A surface built from glycine-rich loops and adjoining strands poses a mixed chemical problem. The loops offer backbone amides and carbonyls, while the strands set hydrophobic side chains beside charged ones, and any polar group that a binder buries gives up its contact with water. The site examined here lies on a DUF6970 domain-containing protein from Bacteroidota.

The target sequence, which may be a single domain of that protein, is: MKSVYLFLTLVSLAMLTSCKKEKVRVTPDCIWTKITAFDSTYNCAEAKVDKYLFQGETVYVFDPGVCSQADMTSEVINQNCETLGYLGGLIGNTTINGENFSSAQFQETIWHK

The starting design is a helical minibinder of 76 residues: QSPALQARLKNLARYAENADPVERGLDPEAVKRLAELANDPSASKEDLIEVLQEILKSEDPMIRSKAESLIEALQQ

The predicted pose of the binder on its target:
Amino acid sequence: MKSVYLFLTLVSLAMLTSCKKEKVRVTPDCIWTKITAFDSTYNCAEAKVDKYLFQGETVYVFDPGVCSQADMTSEVINQNCETLGYLGGLIGNTTINGENFSSAQFQETIWHK
Amino acid sequence: QSPALQARLKNLARYAENADPVERGLDPEAVKRLAELANDPSASKEDLIEVLQEILKSEDPMIRSKAESLIEALQQ
């Protein structure tokens, strides 16, 4: 086989292996417990919980839907069910753990009302 | 627009303004227009949807999520 084809093949393999894999974890039971409490405590149409990758970790954003009109924030919770902070609100906060949340990568909506 | 919908629009405009819209691929004029329409009770559904579709161009996933929800609410 000509060396040009071998070179092109090796370059293609190198490009594929240079992609970083994100560590994706199964949604912890404690997050489902918090979703159940969220759903039972608030009657918020359009509420949802979205999964993001942020600062190399999976985080969950609890969006209160129509209850946002009452200046409820979107709580950001990590995989250990620890609150990292709150997005939005009266001040329009965009920062979680010292970093603008705009850098987060959306993964999926795991629950909606 | 209902007061509830106006509040959600105002909250999105405030969030988008704080999210540094130029760095996230969002035209600052679109954010300004969203804020103007959110403060105008007589703004038409068509004008609101049009500006929200410009807001959907944001690279910020929270802004996209909020804008999508508002567009759906306006289309009901």
């Amino acid at each position: 086989m000509k060396s040009v084809y071998l070179f092109l093949t090796l370059v293609s393999l190198a490009m594929l292996t240079s992609c970083k894999k994100e560590k994706v974890r199964v949604t912890p039971d404690c997050i489902w417990t918090k979703i159940t409490a969220f759903d039972s405590t608030y009657n918020c149409a359009e509420a949802k919980v979205d999964k993001y990758l942020f600062q190399g970790e999976t985080v969950y954003v609890f969006d209160p839907g129509v209850c946002s009109q009452a200046d409820m924030t979107s709580e950001v919770i990590n995989q250990n069910c620890e609150t990292l902070g709150y997005l939005g609100g009266l001040i329009g906060n965009t920062t979680i753990n010292g970093e603008n949340f705009s850098s987060a990568q959306f993964q999926e909506t795991i629950w909606h009302k | 627009q209902s007061p509830a919908l106006q509040a959600r629009l105002k909250n999105l405009a405030r969030y988008a303004e704080n999210a540094d819209p130029v760095e996230r691929g969002l035209d600052p004029e679109a954010v300004k227009r969203l804020a103007e329409l959110a403060n105008d009770p007589s703004a038409s559904k068509e004008d609101l949807i049009e500006v929200l579709q410009e807001i959907l161009k944001s690279e910020d996933p929270m802004i996209r999520s909020k804008a999508e929800s508002l567009i759906e609410a306006l289309q009901q």

All structures and all verdicts on binding come from computation, and none from experiment. Each candidate carries script-chosen replacements made on the best design so far, called the incumbent. Residues belong to the binder unless marked as the target's.

In the starting model, helix 1 runs along the target's loops, engaging them through Arg8, Arg14, Tyr15 and Asn18. Helix 4 presents Pro61, Met62, Ser65 and Lys66 mainly to the strands, and the loop residues Arg24 and Asp60 rest against target Ser102.

Computationally, the candidate carrying Y15D, E59K and K66E binds far less favorably than the incumbent. Tyr15 lies against target Leu87, Gly88, Asn93 and Thr94, Lys66 forms a salt bridge with target Asp63, and loop residue Glu59 only grazes target Ser102. The variant has no reliable placement. Losing the aromatic ring and putting an acid opposite target Asp63 are both plausible causes, but they cannot be separated.

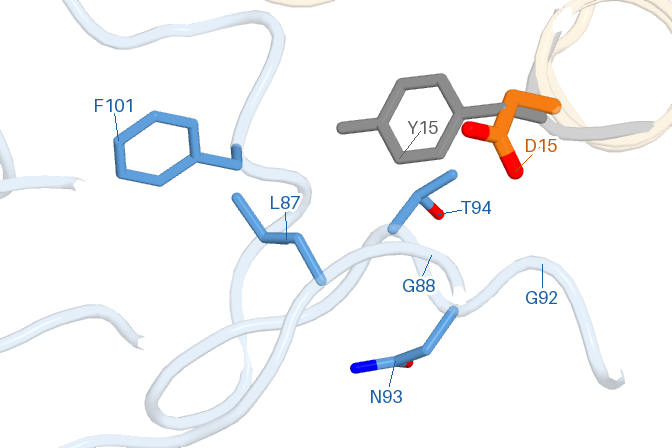
Y15D is shown with the variant laid onto the earlier design's pose, the old side chain in gray, the new in orange, and target Leu87, Gly88, Gly92, Asn93, Thr94 and Phe101 in blue. Dashes in these pictures mark polar contacts in a single prediction; only those that persist from model to model count as bonds in the text.

The A4V, N18H and R24F variant is predicted to associate less readily than the incumbent. Ala4, in helix 1, has no steady partner, but Asn18 hydrogen-bonds to the backbone of target Ile91 and Gly92, and Arg24 to target Ser102. The new geometry is uncertain, so disruption of these polar contacts is only an inference.

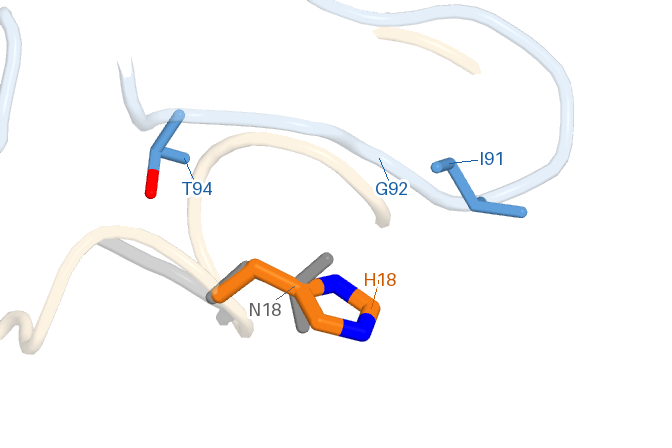
N18H is shown with target Ile91, Gly92 and Thr94.

For the R14N and N18Q variant, the modelled strength of binding shrinks. Both original side chains bond to the backbone of one loop, Arg14 at target Leu90 and Asn18 just beyond it. Shortening one and lengthening the other may put their polar groups out of register, although no dependable structure emerges to confirm this.

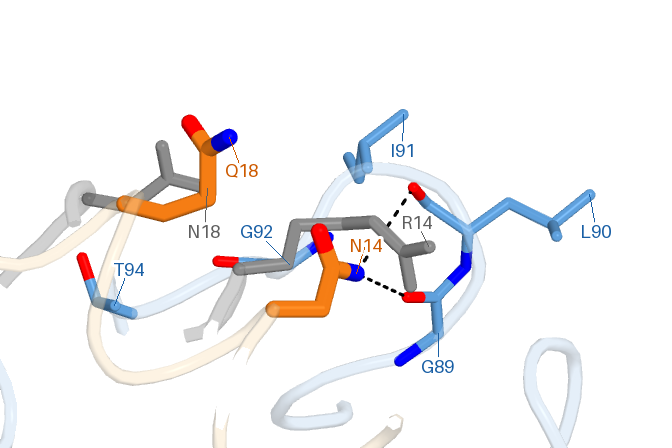
N18Q and R14N appear beside the target stretch from Gly89 to Gly92 and target Thr94.

R8E alone counts as a heavy loss for predicted binding. Arg8 pairs with target Glu46 and leans on target Val66, whereas the glutamate variant cannot be placed with confidence. Reversing the charge probably turns an attraction into a repulsion.

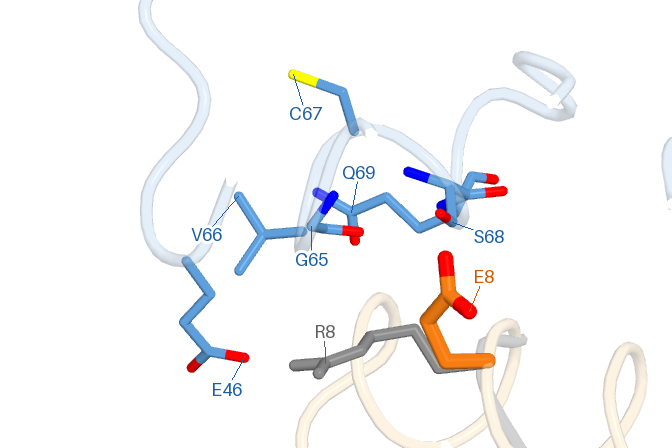
R8E is laid onto the earlier design's pose, near target Glu46 and target Gly65 to Gln69.

In the computation, the binder carrying S69H binds unfavorably compared with the incumbent. Ser69, in helix 4, only just reaches target Glu46. An imidazole ring may be too bulky there, but the variant's position is unresolved and so slight a contact explains little.

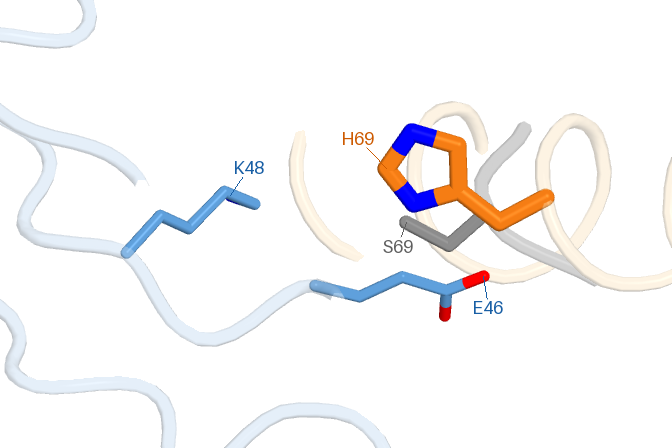
S69H is shown with target Glu46 and Lys48.

With N11K and A19Y, the binder is expected to associate far less readily. Asn11 in helix 1 brushes target Gln69, and Ala19 in the following loop brushes target Thr94 and Asn100. Little contact is there to lose, which suggests that added bulk or charge is at fault, though no trustworthy pose shows which.

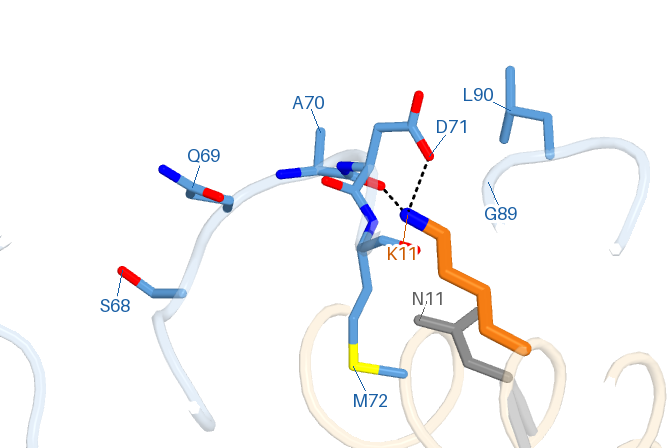
N11K is drawn among target Ser68 to Met72, Gly89 and Leu90.

For the P61R and M62L variant, predicted binding weakens. Pro61 sits against target Tyr52 and Ser102, and Met62 meets the hydrophobic patch of target Val61, Leu87 and Phe101. The new contacts are undetermined. A long, charged arginine may fit poorly in place of the compact ring, or branched leucine may fill the patch less well.

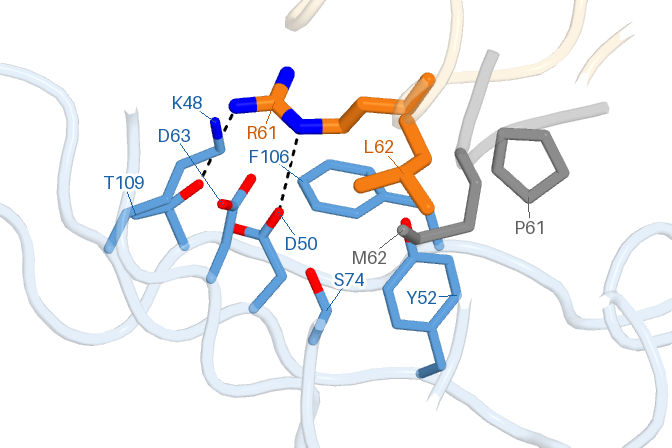
P61R and M62L are shown with target residues including Lys48, Asp50, Tyr52, Asp63 and Ser74.

P21G rates as a gain for predicted binding, and this candidate becomes the incumbent. Neither proline nor glycine at this loop position holds a steady contact with the target, and nearby Arg24 stops packing against target Ser102. The contacts do not explain the gain, although a more flexible loop might let the helices settle differently.

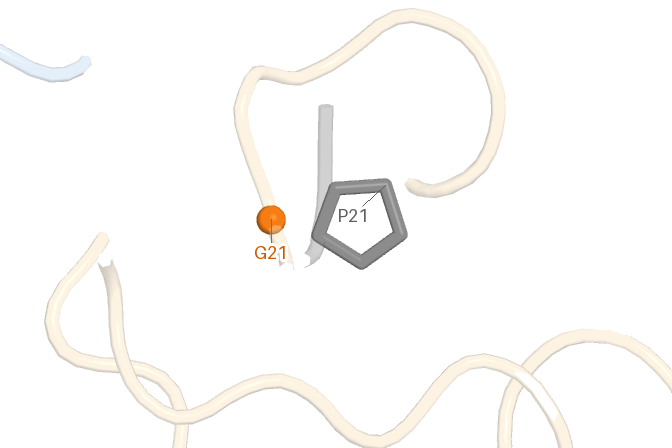
P21G is shown with no target residue close enough to draw.

The binder carrying N18T is computed to bind far less favorably than this incumbent. Asparagine bonds to the backbone of target Ile91 and Gly92, while threonine keeps only the bond to the glycine. Arg14 also leaves target Ile91, and Arg24 returns to target Ser102. The short, branched threonine apparently cannot span the loop as the amide does.

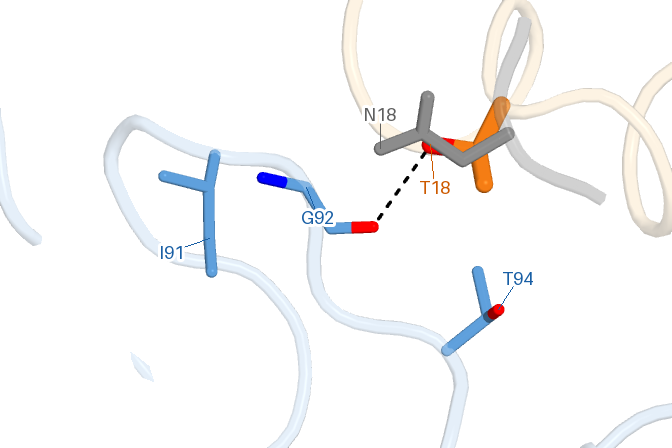
N18T is shown against target Ile91, Gly92 and Thr94.

The G21E and V22I variant associates far less readily in the model. Neither original loop residue steadily touches the target, and the variant finds no well-defined pose, so contacts offer no explanation. Removal of the glycine is at least consistent with a role for loop conformation.

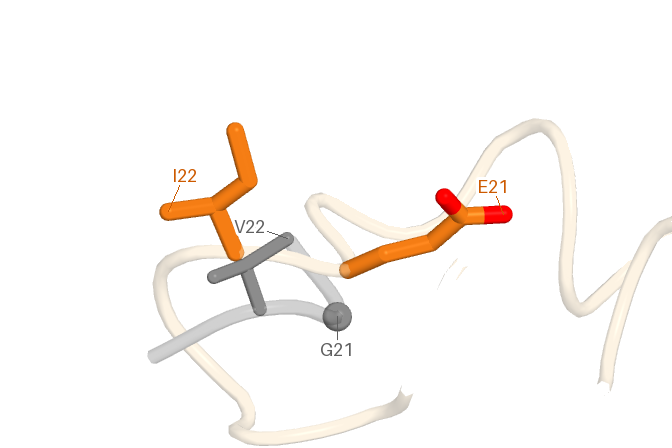
V22I and G21E are shown with no target residue within drawing range.

For the P3N and N11Q variant, the predicted strength of binding grows greatly, and both replacements are carried forward. Position 3 in helix 1 has no steady target contact before or after. Asn11 merely skims target Gly89 and Leu90, whereas Gln11 packs against that glycine. Ala4 also comes to rest on target Val66, Cys67 and Ser68, while Arg14 loses its packing on target Ile91 and Gly92. The longer amide may help reseat helix 1, but an effect of removing the proline cannot be excluded.

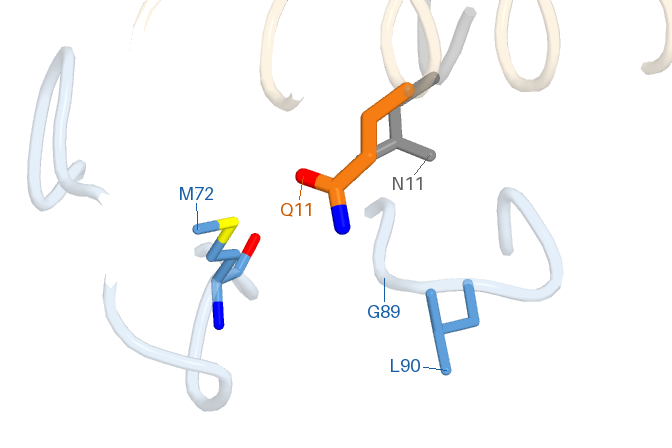
N11Q is shown with target Met72, Gly89 and Leu90.

A7S with Y15L amounts to a large loss in computed binding. Ala7 in helix 1 has no lasting contact, while Tyr15 covers target Leu87, Gly88, Gly92, Asn93 and Thr94. A flat ring suits the exposed backbone around glycines, so its removal is the likelier cause. The replacement is not isolated, however, and the variant's placement is unreliable.

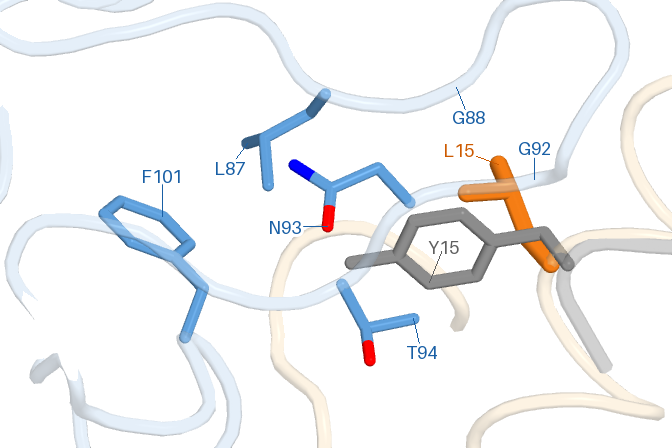
Y15L is shown with target Leu87, Gly88, Gly92, Asn93, Thr94 and Phe101.

Computationally, the candidate carrying A19T and K66Y binds much less favorably than the incumbent. Ala19 scarcely meets target Thr94, but Lys66 forms a salt bridge with target Asp63 and now a hydrogen bond with target Ser74. No convincing complex is obtained. Tyrosine cannot supply the positive charge, which may account for the result, though Thr19 could contribute.

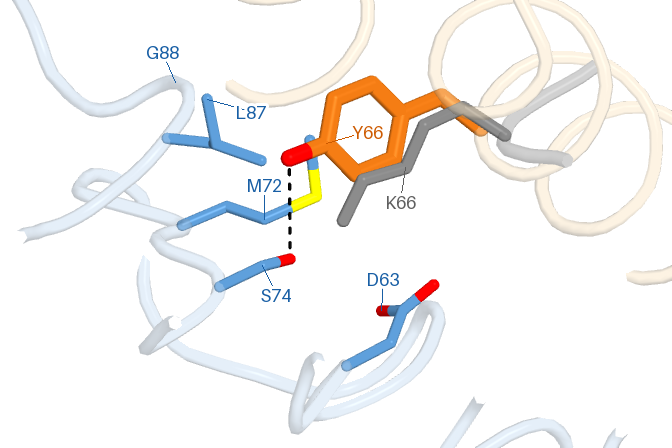
K66Y appears with target Asp63, Met72, Ser74, Leu87 and Gly88.

With N18H as the sole replacement, the binder is predicted to associate far less readily. The incumbent's Asn18 bonds to the backbone of target Ile91 and Gly92, and the histidine variant has no settled pose. Since histidine can also form hydrogen bonds, the preference for asparagine probably reflects its size and geometry.

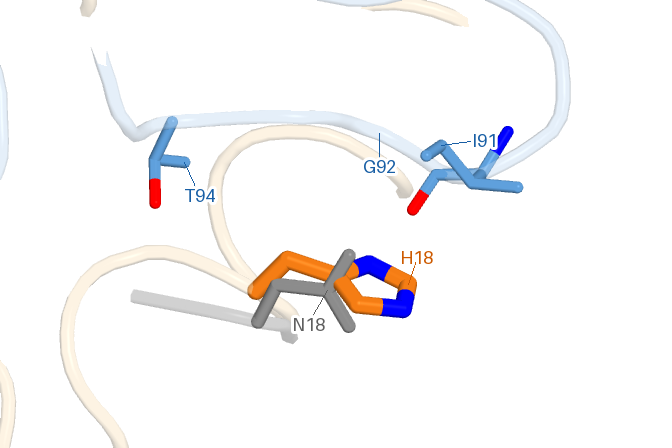
N18H is drawn beside target Ile91, Gly92 and Thr94.

For the L5E, E29A and M62F variant, modelled binding strengthens, and all three replacements enter the incumbent. Phe62 keeps methionine's contacts with target Val61, Leu87 and Phe101, and exchanges target Tyr52 for target Ser74. Glu5 in helix 1 packs against target Val66, which leucine hardly reaches, and position 29 in helix 2 stays out of the interface. Elsewhere Arg14, Arg24 and Ala73 gain packing on target Ile91, Ser102 and Val66 respectively, while Lys66 loses its bond to target Ser74. Better filling of the hydrophobic patch by a rigid ring is a reasonable reading, but no single replacement can take the credit.

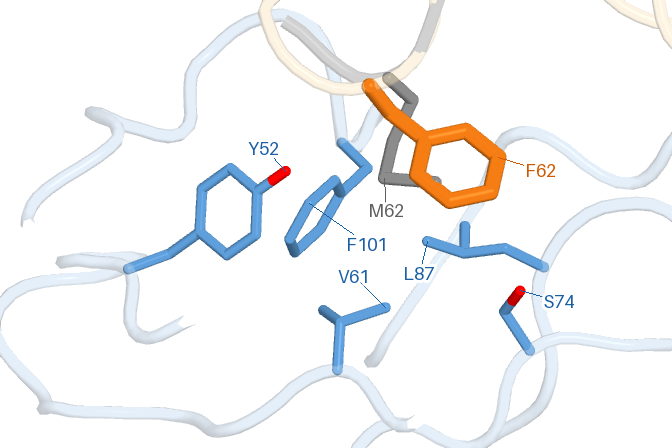
M62F is shown with target Tyr52, Val61, Ser74, Leu87 and Phe101.

Q11R counts as a loss for predicted binding. In this incumbent, Gln11 hydrogen-bonds to the backbone of target Ala70 and Met72 and lies against target Gly89. Arginine instead rests on target Leu90, and Ala4 lets go of target Val66, Cys67 and Ser68. Ala7 gains contact with target Gln69 and Arg8 regains its salt bridge with target Glu46, but these apparently do not make up for what is lost.

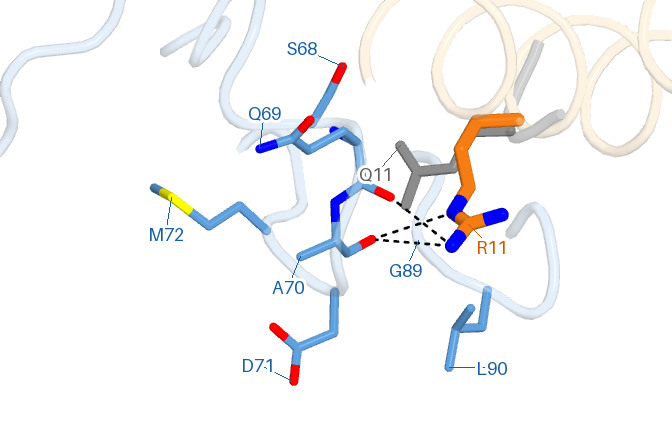
Q11R is drawn among target Ser68 to Met72, Gly89 and Leu90.

The binder carrying E5Q and R8P is computed to bind comparably to the incumbent, which is retained. Arg8 here touches target Val66 and Met72 and bonds to the backbone of target Cys67 and Gln69, while proline simply packs against target Val66 and Cys67. Positions 4 and 5 lose their contacts, but Ala7 meets target Ala70 and Leu70 meets target Val66. New packing may offset the missing bonds. Arginine is thus dispensable in this setting, which suggests that the earlier R8E result owes much to the added negative charge.

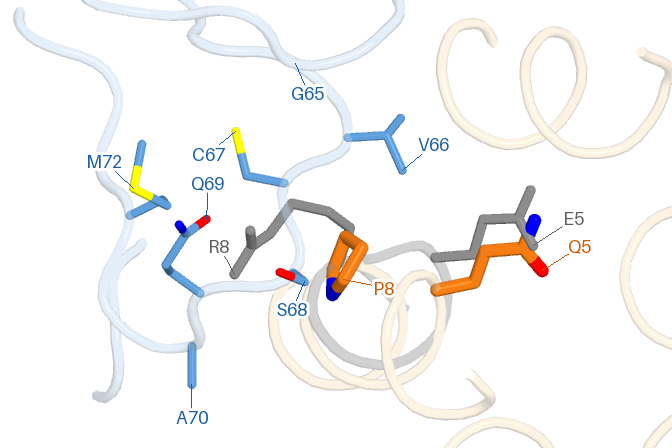
R8P and E5Q are shown with target Gly65 to Ala70 and Met72.

The E72D variant is expected to associate about as readily as the incumbent, and it is not adopted. Glu72 in helix 4 lies against target Glu46 despite their like charges. Aspartate gives up that packing, and Ala73 leaves target Val66. The two acids remain close, so any repulsion probably persists.

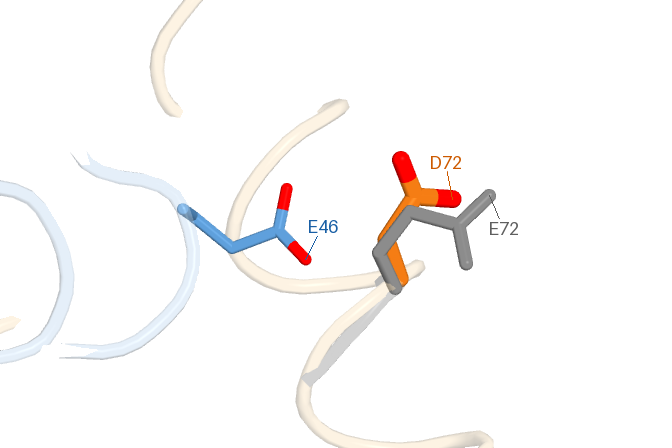
E72D is shown with target Glu46.

For the E5I, N18T and K66H variant, the predicted strength of binding shrinks sharply. Ile5 makes only glancing contact with target Val66. Thr18 bonds to the backbone of target Ile91 and touches target Gly92 and Thr94, but lacks asparagine's bond to the glycine. His66 loses the salt bridge with target Asp63, which Arg8 takes up while surrendering its own backbone bonds. Gln11 leaves target Gly89 and gains a bond to the backbone of target Gln69. N18T is damaging alone in an earlier candidate and may suffice here, so the cost of the other two is unknown.

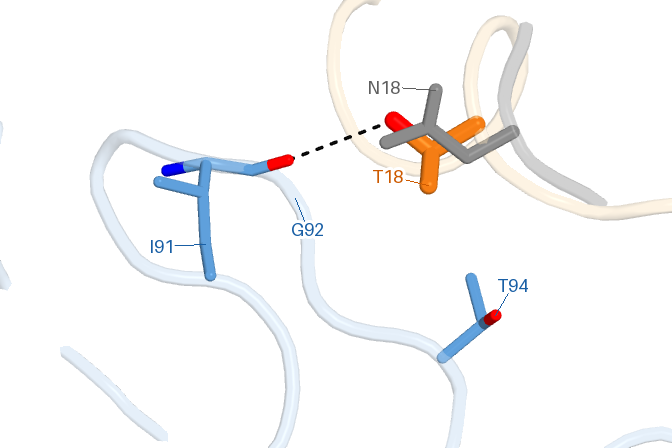
N18T appears with target Ile91, Gly92 and Thr94.

The best design overall carries P3N, L5E, N11Q, P21G, E29A and M62F. It has a confidently modelled interface and is predicted to bind far better than the starting design.

Its sequence is: QSNAEQARLKQLARYAENADGVERGLDPAAVKRLAELANDPSASKEDLIEVLQEILKSEDPFIRSKAESLIEALQQ

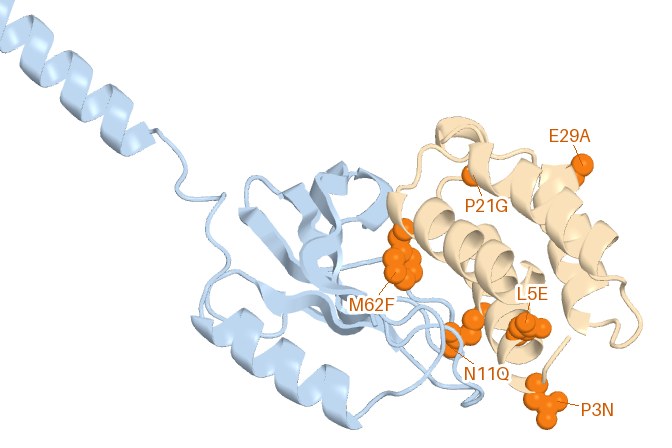
The whole final complex is shown with the target in pale blue, the binder in pale orange and the side chains that differ from the start as orange spheres.

The predictions favor a binder whose helix 1 meets the target's loop backbone with neutral amides of the proper length. The firmest case is Asn18, bonded to target Ile91 and Gly92, where threonine or histidine alone is very costly. Glutamine is preferred to arginine at position 11, where it reaches target Ala70, Met72 and Gly89. Between them, Tyr15 lays a flat ring on the glycine-rich loop. Around target Val66 the requirements seem looser, since either Ala4, Glu5 and Arg8 or an alternative arrangement with Pro8 can provide the packing.

On helix 4, the models favor compact Pro61 against target Tyr52, a large hydrophobic side chain such as Phe62 on target Val61, Leu87 and Phe101, and a positive Lys66 opposite target Asp63. These preferences, like that for Tyr15, rest on combined replacements. Ser65 bonds to target Lys48 and Asp50 but is never varied, and glycine is favored over proline at position 21 despite lying outside the interface. The changes to avoid, by these predictions, are an acid at position 8 or 66, a bulky histidine at 69, loss of the ring at 15, and any of the tested departures from asparagine at 18.